Client: Which surface of the target does this nanobody cover? The target is coenzyme PQQ synthesis protein D (PqqD) from Hazenella coriacea.

Target sequence: MVFSKKKSKQNIFDMIPVLKSEYILQPLPQAPEKLKILLPRKNWIEKLSIRFLKQPKYRTVHLDSLGSFVLKNCEGRYTVAELGEEIKKNFSGDAEPIFPRLIKFLEIVEANGWIYWIERSE

Starting nanobody: QVQLQESGGGLVQAGGSLRLSCAASGNIDDLYPVGWYRQAPGKEREFVAAILLNGRPNYADSVKGRFTISRDNAKNTVYLQMNSLKPEDTAVYYCASRRGIYWGQGTQVTVSS

Structure prediction before any mutation:
Amino acid sequence: MVFSKKKSKQNIFDMIPVLKSEYILQPLPQAPEKLKILLPRKNWIEKLSIRFLKQPKYRTVHLDSLGSFVLKNCEGRYTVAELGEEIKKNFSGDAEPIFPRLIKFLEIVEANGWIYWIERSE
Amino acid sequence: QVQLQESGGGLVQAGGSLRLSCAASGNIDDLYPVGWYRQAPGKEREFVAAILLNGRPNYADSVKGRFTISRDNAKNTVYLQMNSLKPEDTAVYYCASRRGIYWGQGTQVTVSS
Repeated sequence: MVFSKKKSKQNIFDMIPVLKSEYILQPLPQAPEKLKILLPRKNWIEKLSIRFLKQPKYRTVHLDSLGSFVLKNCEGRYTVAELGEEIKKNFSGDAEPIFPRLIKFLEIVEANGWIYWIERSE
Repeated sequence: QVQLQESGGGLVQAGGSLRLSCAASGNIDDLYPVGWYRQAPGKEREFVAAILLNGRPNYADSVKGRFTISRDNAKNTVYLQMNSLKPEDTAVYYCASRRGIYWGQGTQVTVSS
């Protein structure tokens, strides 16, 4: 039980989160450190909502400063461990506890299908 | 601060081909992911293709098999080879870095029937 969770945490720390390429990041006009993310409507139910309910092609989600920093740095360069160190450099204590918050955020965005994972050797 | 300059747009007959170029300058460490978006009149800007930092390409479903994205690292230039063009490909094509943090000026592609 503990071995399985410990091994899972070690694996995620060495993994590299990557935001899917079709998602668009846009700075907010009055707070450029905050981004909004445009999420394409892709599945068949969402495509019907575009046609039938005249929904826009993109859903818009506003991100706080930390979420914005994390997602703009999900470009294939940083492991989770490295991304946590980048947060520490850029958020003087405001992001503590860094790794629990980062991992929770990444799990949420993965569950929503926003990111995928690669290994450094890839 | 990445600067992006598109070129290669123009008028082409349906079924034809066109190659777009995006020359990048400035802070090249901030270039990737880099790719192409397009916007037709009266429509939302949409994703076309991108290259990730590791060189892996991604494509929108509407262009898979017809468009190929590539790069020349020595020239810091990204290319979009567009084959089997259709009138619905008519749009202003924009080069973008970091998923839309930096944008080029756009280049017009017009596909006549």

Consultant: It covers a patch of strands and loops beside a helix. The target offers hydrophobic side chains at V18, L19, I24, L25 and L35, and charged ones at K57, E75, R77 and E122. All three binder CDRs reach this patch, as does part of the framework. Numbering is sequential along each chain, without an antibody scheme. Every structure and binding effect discussed here is computed, not measured.

Client: Take the starting nanobody as the working design. If an R98F variant were built, changing CDR3, would it bind better?

Consultant: Probably not; it is predicted to fall far short. Binder R98 forms a salt bridge with target E75 and a hydrogen bond to the backbone of target K72. Phenylalanine can make neither, which may be why the variant has no dependable pose.

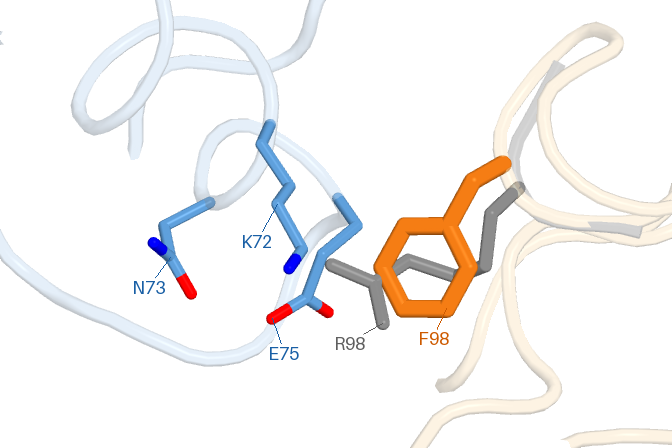
R98F beside target K72, N73 and E75, with the old side chain gray, the new one orange and target residues blue. In every panel, a dashed line is a polar contact in that particular model; some don't hold up in repeat predictions, and the text doesn't count them.

Client: Rank I101R, also in CDR3, against the working design.

Consultant: The working design is predicted to bind far more strongly. Binder I101 rests against target P27 and L35, both nonpolar. The variant cannot be placed with confidence, and a long, charged side chain seems a poor match for that spot.

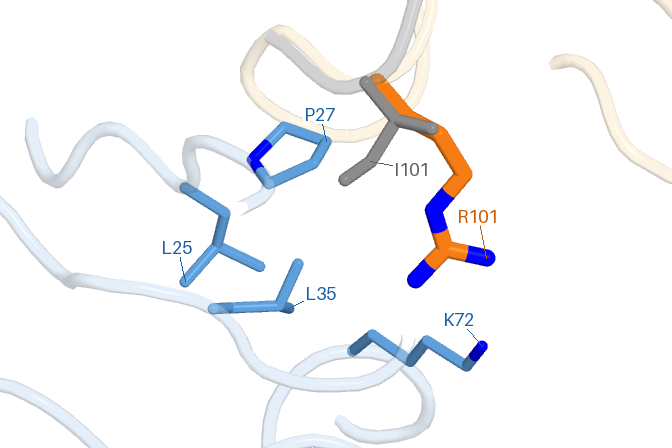
I101R laid onto the earlier design's pose, with target L25, P27, L35 and K72.

Client: Should L52S, in CDR2, go into affinity maturation?

Consultant: No; it is expected to undermine binding severely. Binder L52 makes a hydrophobic contact with target V18. Serine is short and polar, so it presumably gives that up, though the modelled complex is too uncertain to show it.

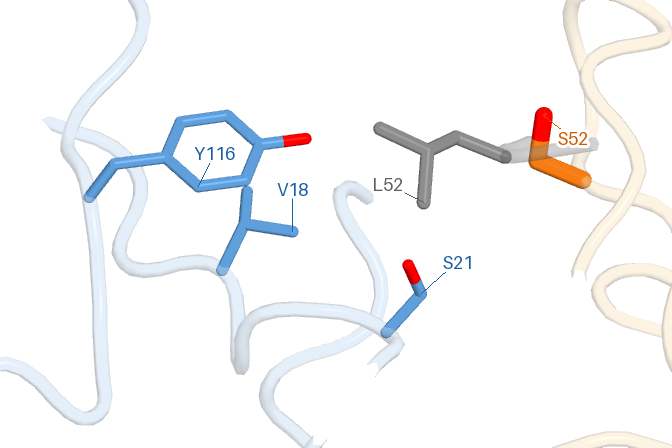
L52S with target V18, S21 and Y116.

Client: Does G100Y, in CDR3, improve recognition of the target?

Consultant: No, predicted recognition is much worse. Binder G100 only grazes target L25, and no reliable arrangement emerges with tyrosine. The loop may lack room for a ring, or may need a backbone shape that glycine adopts easily.

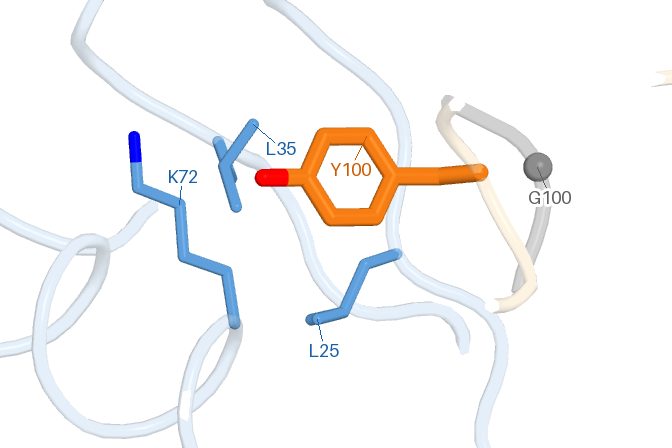
G100Y with target L25, L35 and K72.

Client: Would R99A, next door, help or hurt the interaction?

Consultant: It is predicted to hurt. Binder R99 hydrogen-bonds to the backbone of target L19 and K20 and lies against L19 and L25. Alanine keeps the L25 contact and a backbone-to-backbone hydrogen bond with it, but no longer reaches L19 or K20. Binder R98 also loses its salt bridge to target E75, and binder I101 leaves target P27.

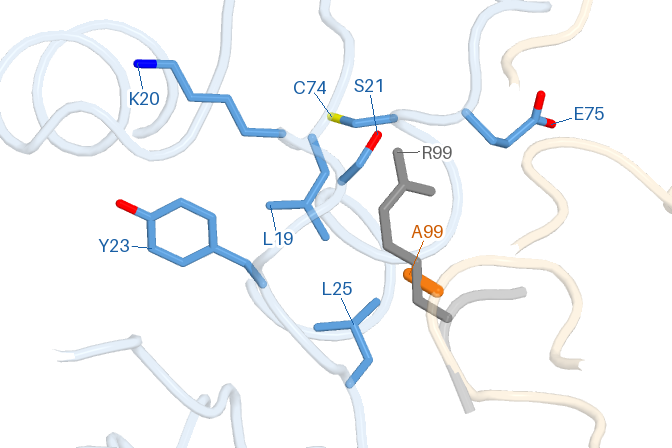
R99A with target L19, K20, S21, Y23, L25 and E75.

Client: Suppose it were R99I. Would that variant beat the working design?

Consultant: Probably not; predicted binding is far weaker, and the pose is unresolved. Like alanine, isoleucine has no side-chain donor to replace arginine's hydrogen bonds to the target backbone. Its branching close to the main chain may also fit badly, which could explain the larger loss.

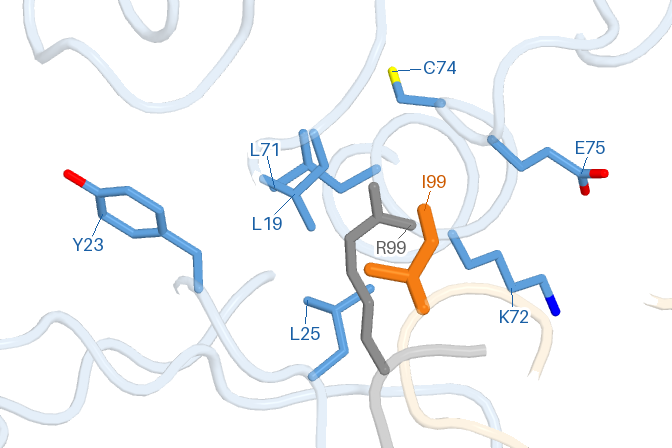
R99I with target L19, Y23, L25, K72, C74 and E75.

Client: Which binds more strongly, I101T or the working design?

Consultant: The working design, by a wide predicted margin. Threonine is branched like isoleucine but smaller and more polar, and it yields no trustworthy complex. Together with I101R, this suggests that target P27 and L35 favor a hydrophobic partner.

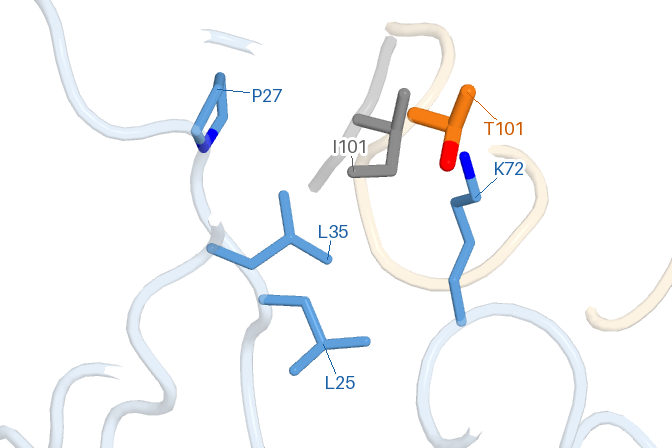
I101T with target L25, P27, L35 and K72.

Client: Is G100L worth taking into maturation?

Consultant: No; it is predicted to weaken binding greatly. Glycine's light contact with target L25 might invite a hydrophobic side chain, but leucine, like tyrosine, leaves the binder's position uncertain. The difficulty seems to extend beyond aromatic rings.

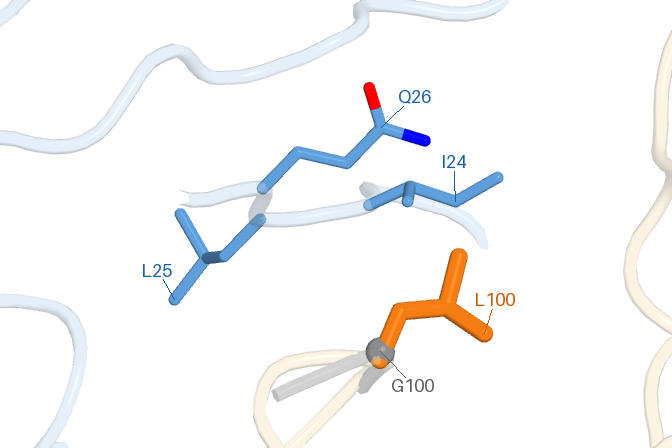
G100L with target I24, L25 and Q26.

Client: Does L53R, in CDR2, give better recognition?

Consultant: Yes, predicted recognition improves. Binder L53 touches target R77. Arginine keeps that contact and adds a salt bridge to target E75, which plausibly outweighs having two positive charges close together.

The neighbors shift too. Binder D29 swaps a backbone hydrogen bond to target R77 for a salt bridge. Binder R98 loses its E75 salt bridge but gains a hydrogen bond to target N73, and binder I101 trades target P27 for K72. The L53R variant becomes the working design.

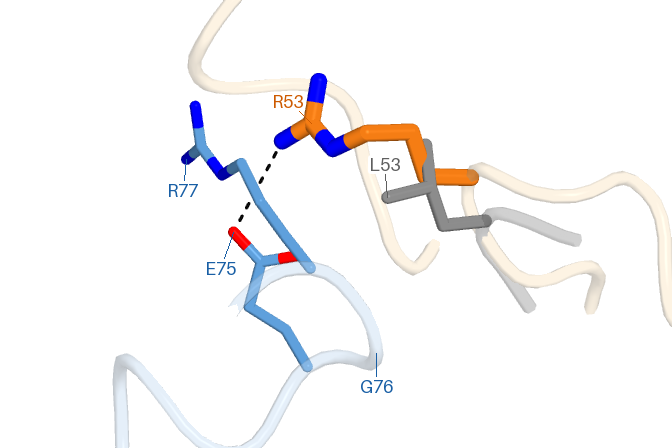
L53R with target E75, G76 and R77.

Client: On that background, does R99H help or hurt?

Consultant: It helps, in the prediction. Histidine gives up arginine's contact with target S21 but preserves the hydrogen bond to the L19 backbone, the packing against L19 and L25, and the main-chain bond to L25. Binder R98 also regains its salt bridge to target E75.

Unlike alanine or isoleucine, histidine can donate a side-chain hydrogen bond, and being mostly neutral it may compete less with R98 for E75. The working design now carries L53R and R99H.

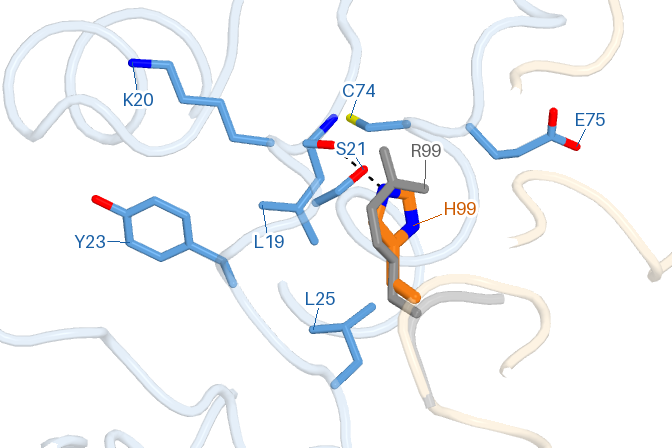
R99H with target L19, K20, S21, Y23, L25 and E75.

Client: If A50Q were built, in CDR2, would it outdo the working design?

Consultant: Probably not; it is expected to bind far more weakly. Binder A50 just brushes target S21, while glutamine sits against it. Binder N58 gains a hydrogen bond to target Y116 and binder I101 contacts target L35, but the salt bridge from binder R98 to target E75 disappears. The larger side chain may nudge the interface out of place; added contacts need not mean a better fit.

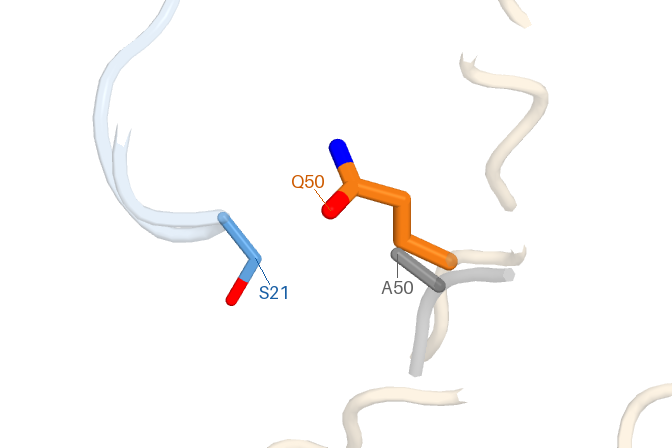
A50Q with target S21.

Client: How does Y32E, in CDR1, rank against the working design?

Consultant: Far below it in predicted binding. Both tyrosine and glutamate make only marginal contact with target E75, but the edit brings a negative charge near that acid. Binder R53 loses target E75 and R77, and binder L52 loses target V18, although binder I101 gains target L25. The tyrosine may be supporting the neighboring CDR2 loop.

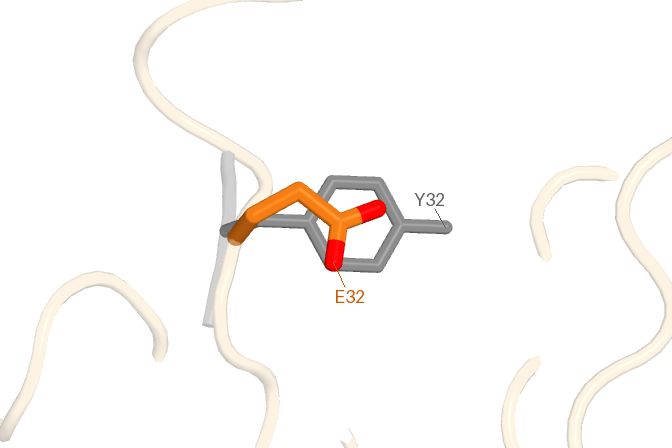
Y32E, with no target residue close enough to be drawn.

Client: Should the opposite charge, Y32R, go into maturation?

Consultant: No; it too is predicted to undermine binding badly. Arginine could in principle pair with target E75, yet no convincing pose results. Since both charges fare poorly, losing the aromatic ring is a likelier cause than repulsion alone.

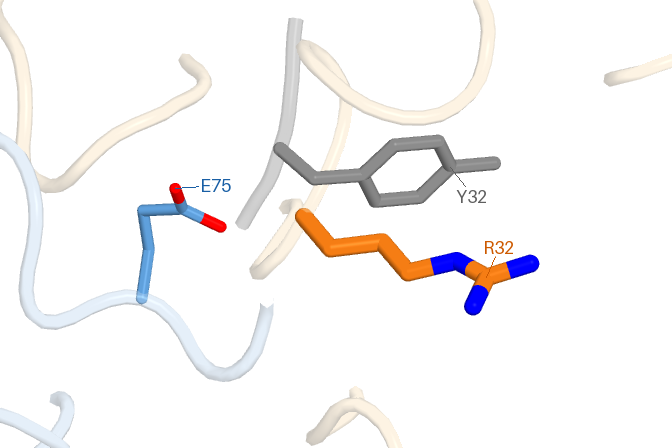
Y32R with target E75.

Client: Does P33F, also in CDR1, improve recognition?

Consultant: Yes, modelled recognition improves. Binder P33 touches target E75, and phenylalanine spans both E75 and S21. Binder Y32 now settles against target E75 and R77, and binder D29 packs more closely with R77.

Binder R53 loses its contacts with both residues, including the salt bridge, but also escapes the like charge of R77. CDR1 appears to take over this part of the surface. P33F joins L53R and R99H in the working design.

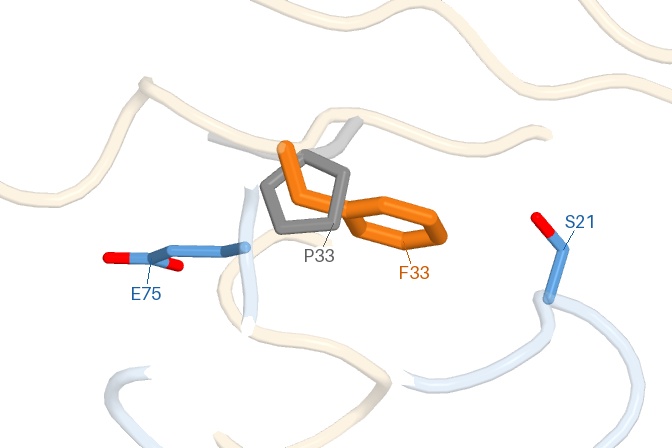
P33F with target S21 and E75.

Client: Would R98N, in CDR3, help or hurt?

Consultant: The prediction is that it hurts. Binder R98 now hydrogen-bonds to target N73 and the K72 backbone, and forms a salt bridge with E75. Asparagine touches and hydrogen-bonds to E75 but reaches neither of the others. Binder D29 also loses target R77, and binder I101 loses target K72. With R98F in mind, polarity seems to do part of the job, with length and charge doing the rest.

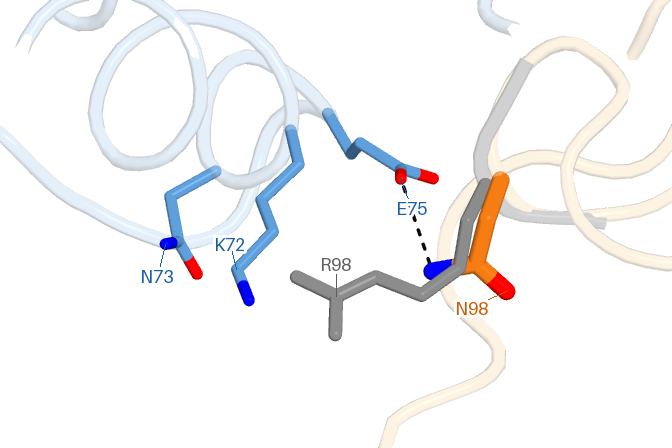
R98N with target K72, N73 and E75.

Client: Would an F33L variant beat the working design?

Consultant: Probably not; their predicted binding is about even. Leucine keeps phenylalanine's contact with target E75 but misses S21. Binder H99 moves its hydrogen bond from the backbone of target L19 to that of C74. Binder L52 loses target V18, binder N58 loses its hydrogen bond to S21, and binder R98 nears the like charge of target R77.

These changes do not readily explain the tie, but an aromatic ring seems optional here. The working design keeps F33.

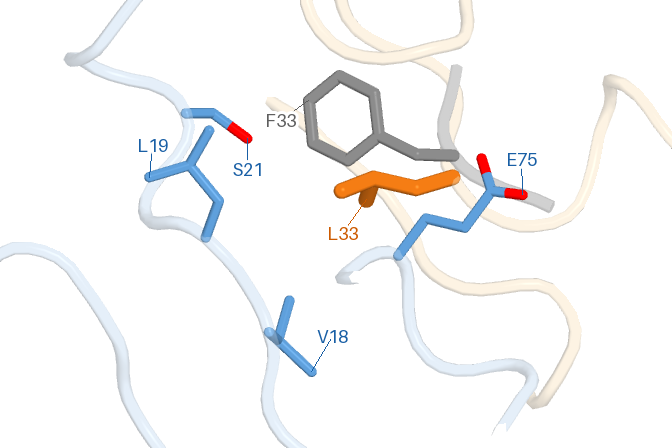
F33L with target V18, L19, S21 and E75.

Client: Rank G100I, in CDR3, against the working design.

Consultant: The working design is predicted to be far stronger. Binder G100 skims target I24 and L25, and isoleucine does little more with L25 and P27. Binder D29 loses target R77, and binder F33 loses target E75.

New contacts appear elsewhere: a backbone hydrogen bond from binder F47 to target Y58, a salt bridge from binder D61 to target K47, and packing of binder N58 against target S21. This suggests that bulk at position 100 tilts the binder, pulling CDR1 away.

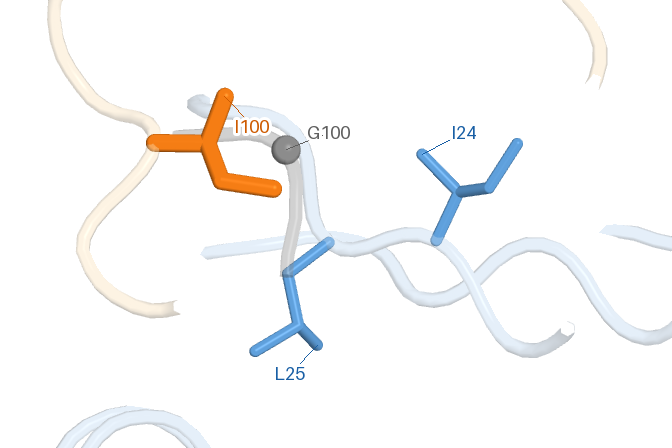
G100I with target I24 and L25.

Client: Which design comes out best overall?

Consultant: The one carrying L53R, R99H and P33F. It is predicted to bind far better than the starting nanobody, and its interface is modelled with confidence.

Final sequence: QVQLQESGGGLVQAGGSLRLSCAASGNIDDLYFVGWYRQAPGKEREFVAAILRNGRPNYADSVKGRFTISRDNAKNTVYLQMNSLKPEDTAVYYCASRHGIYWGQGTQVTVSS

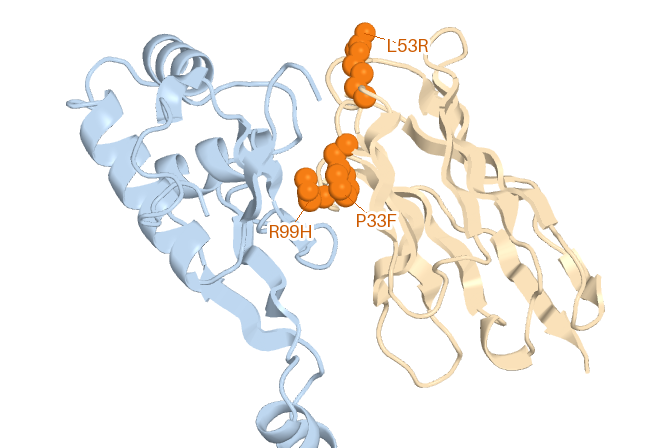
The whole final complex, with the target pale blue, the binder pale orange and the side chains that differ from the start as orange spheres.

Client: So what does this target want from a binder?

Consultant: In CDR3, the predictions favor arginine at 98 for target K72, N73 and E75, and a hydrogen-bond donor at 99, preferably histidine, beside target L19 and L25. They favor glycine at 100 and hydrophobic isoleucine at 101, against target L25, L35 and K72.

In CDR1, they favor tyrosine at 32 near target E75 and R77, and a sizable hydrophobic residue at 33, either phenylalanine or leucine. In CDR2, they favor small alanine at 50 and leucine at 52, by target V18. Arginine at 53 is favored when introduced, though its direct contacts are gone in the final design.

Salt bridges join binder D29, E46 and R56 to target R77, K57 and E122, respectively, while binder Y37, E44 and F47 add framework contacts. These positions are not varied, so their importance is untested.

The predictions argue against bulk at binder positions 50 and 100, charge at 32, polar replacements at 52 and 101, and side chains at 98 or 99 that cannot keep the hydrogen bonds to the target's backbone.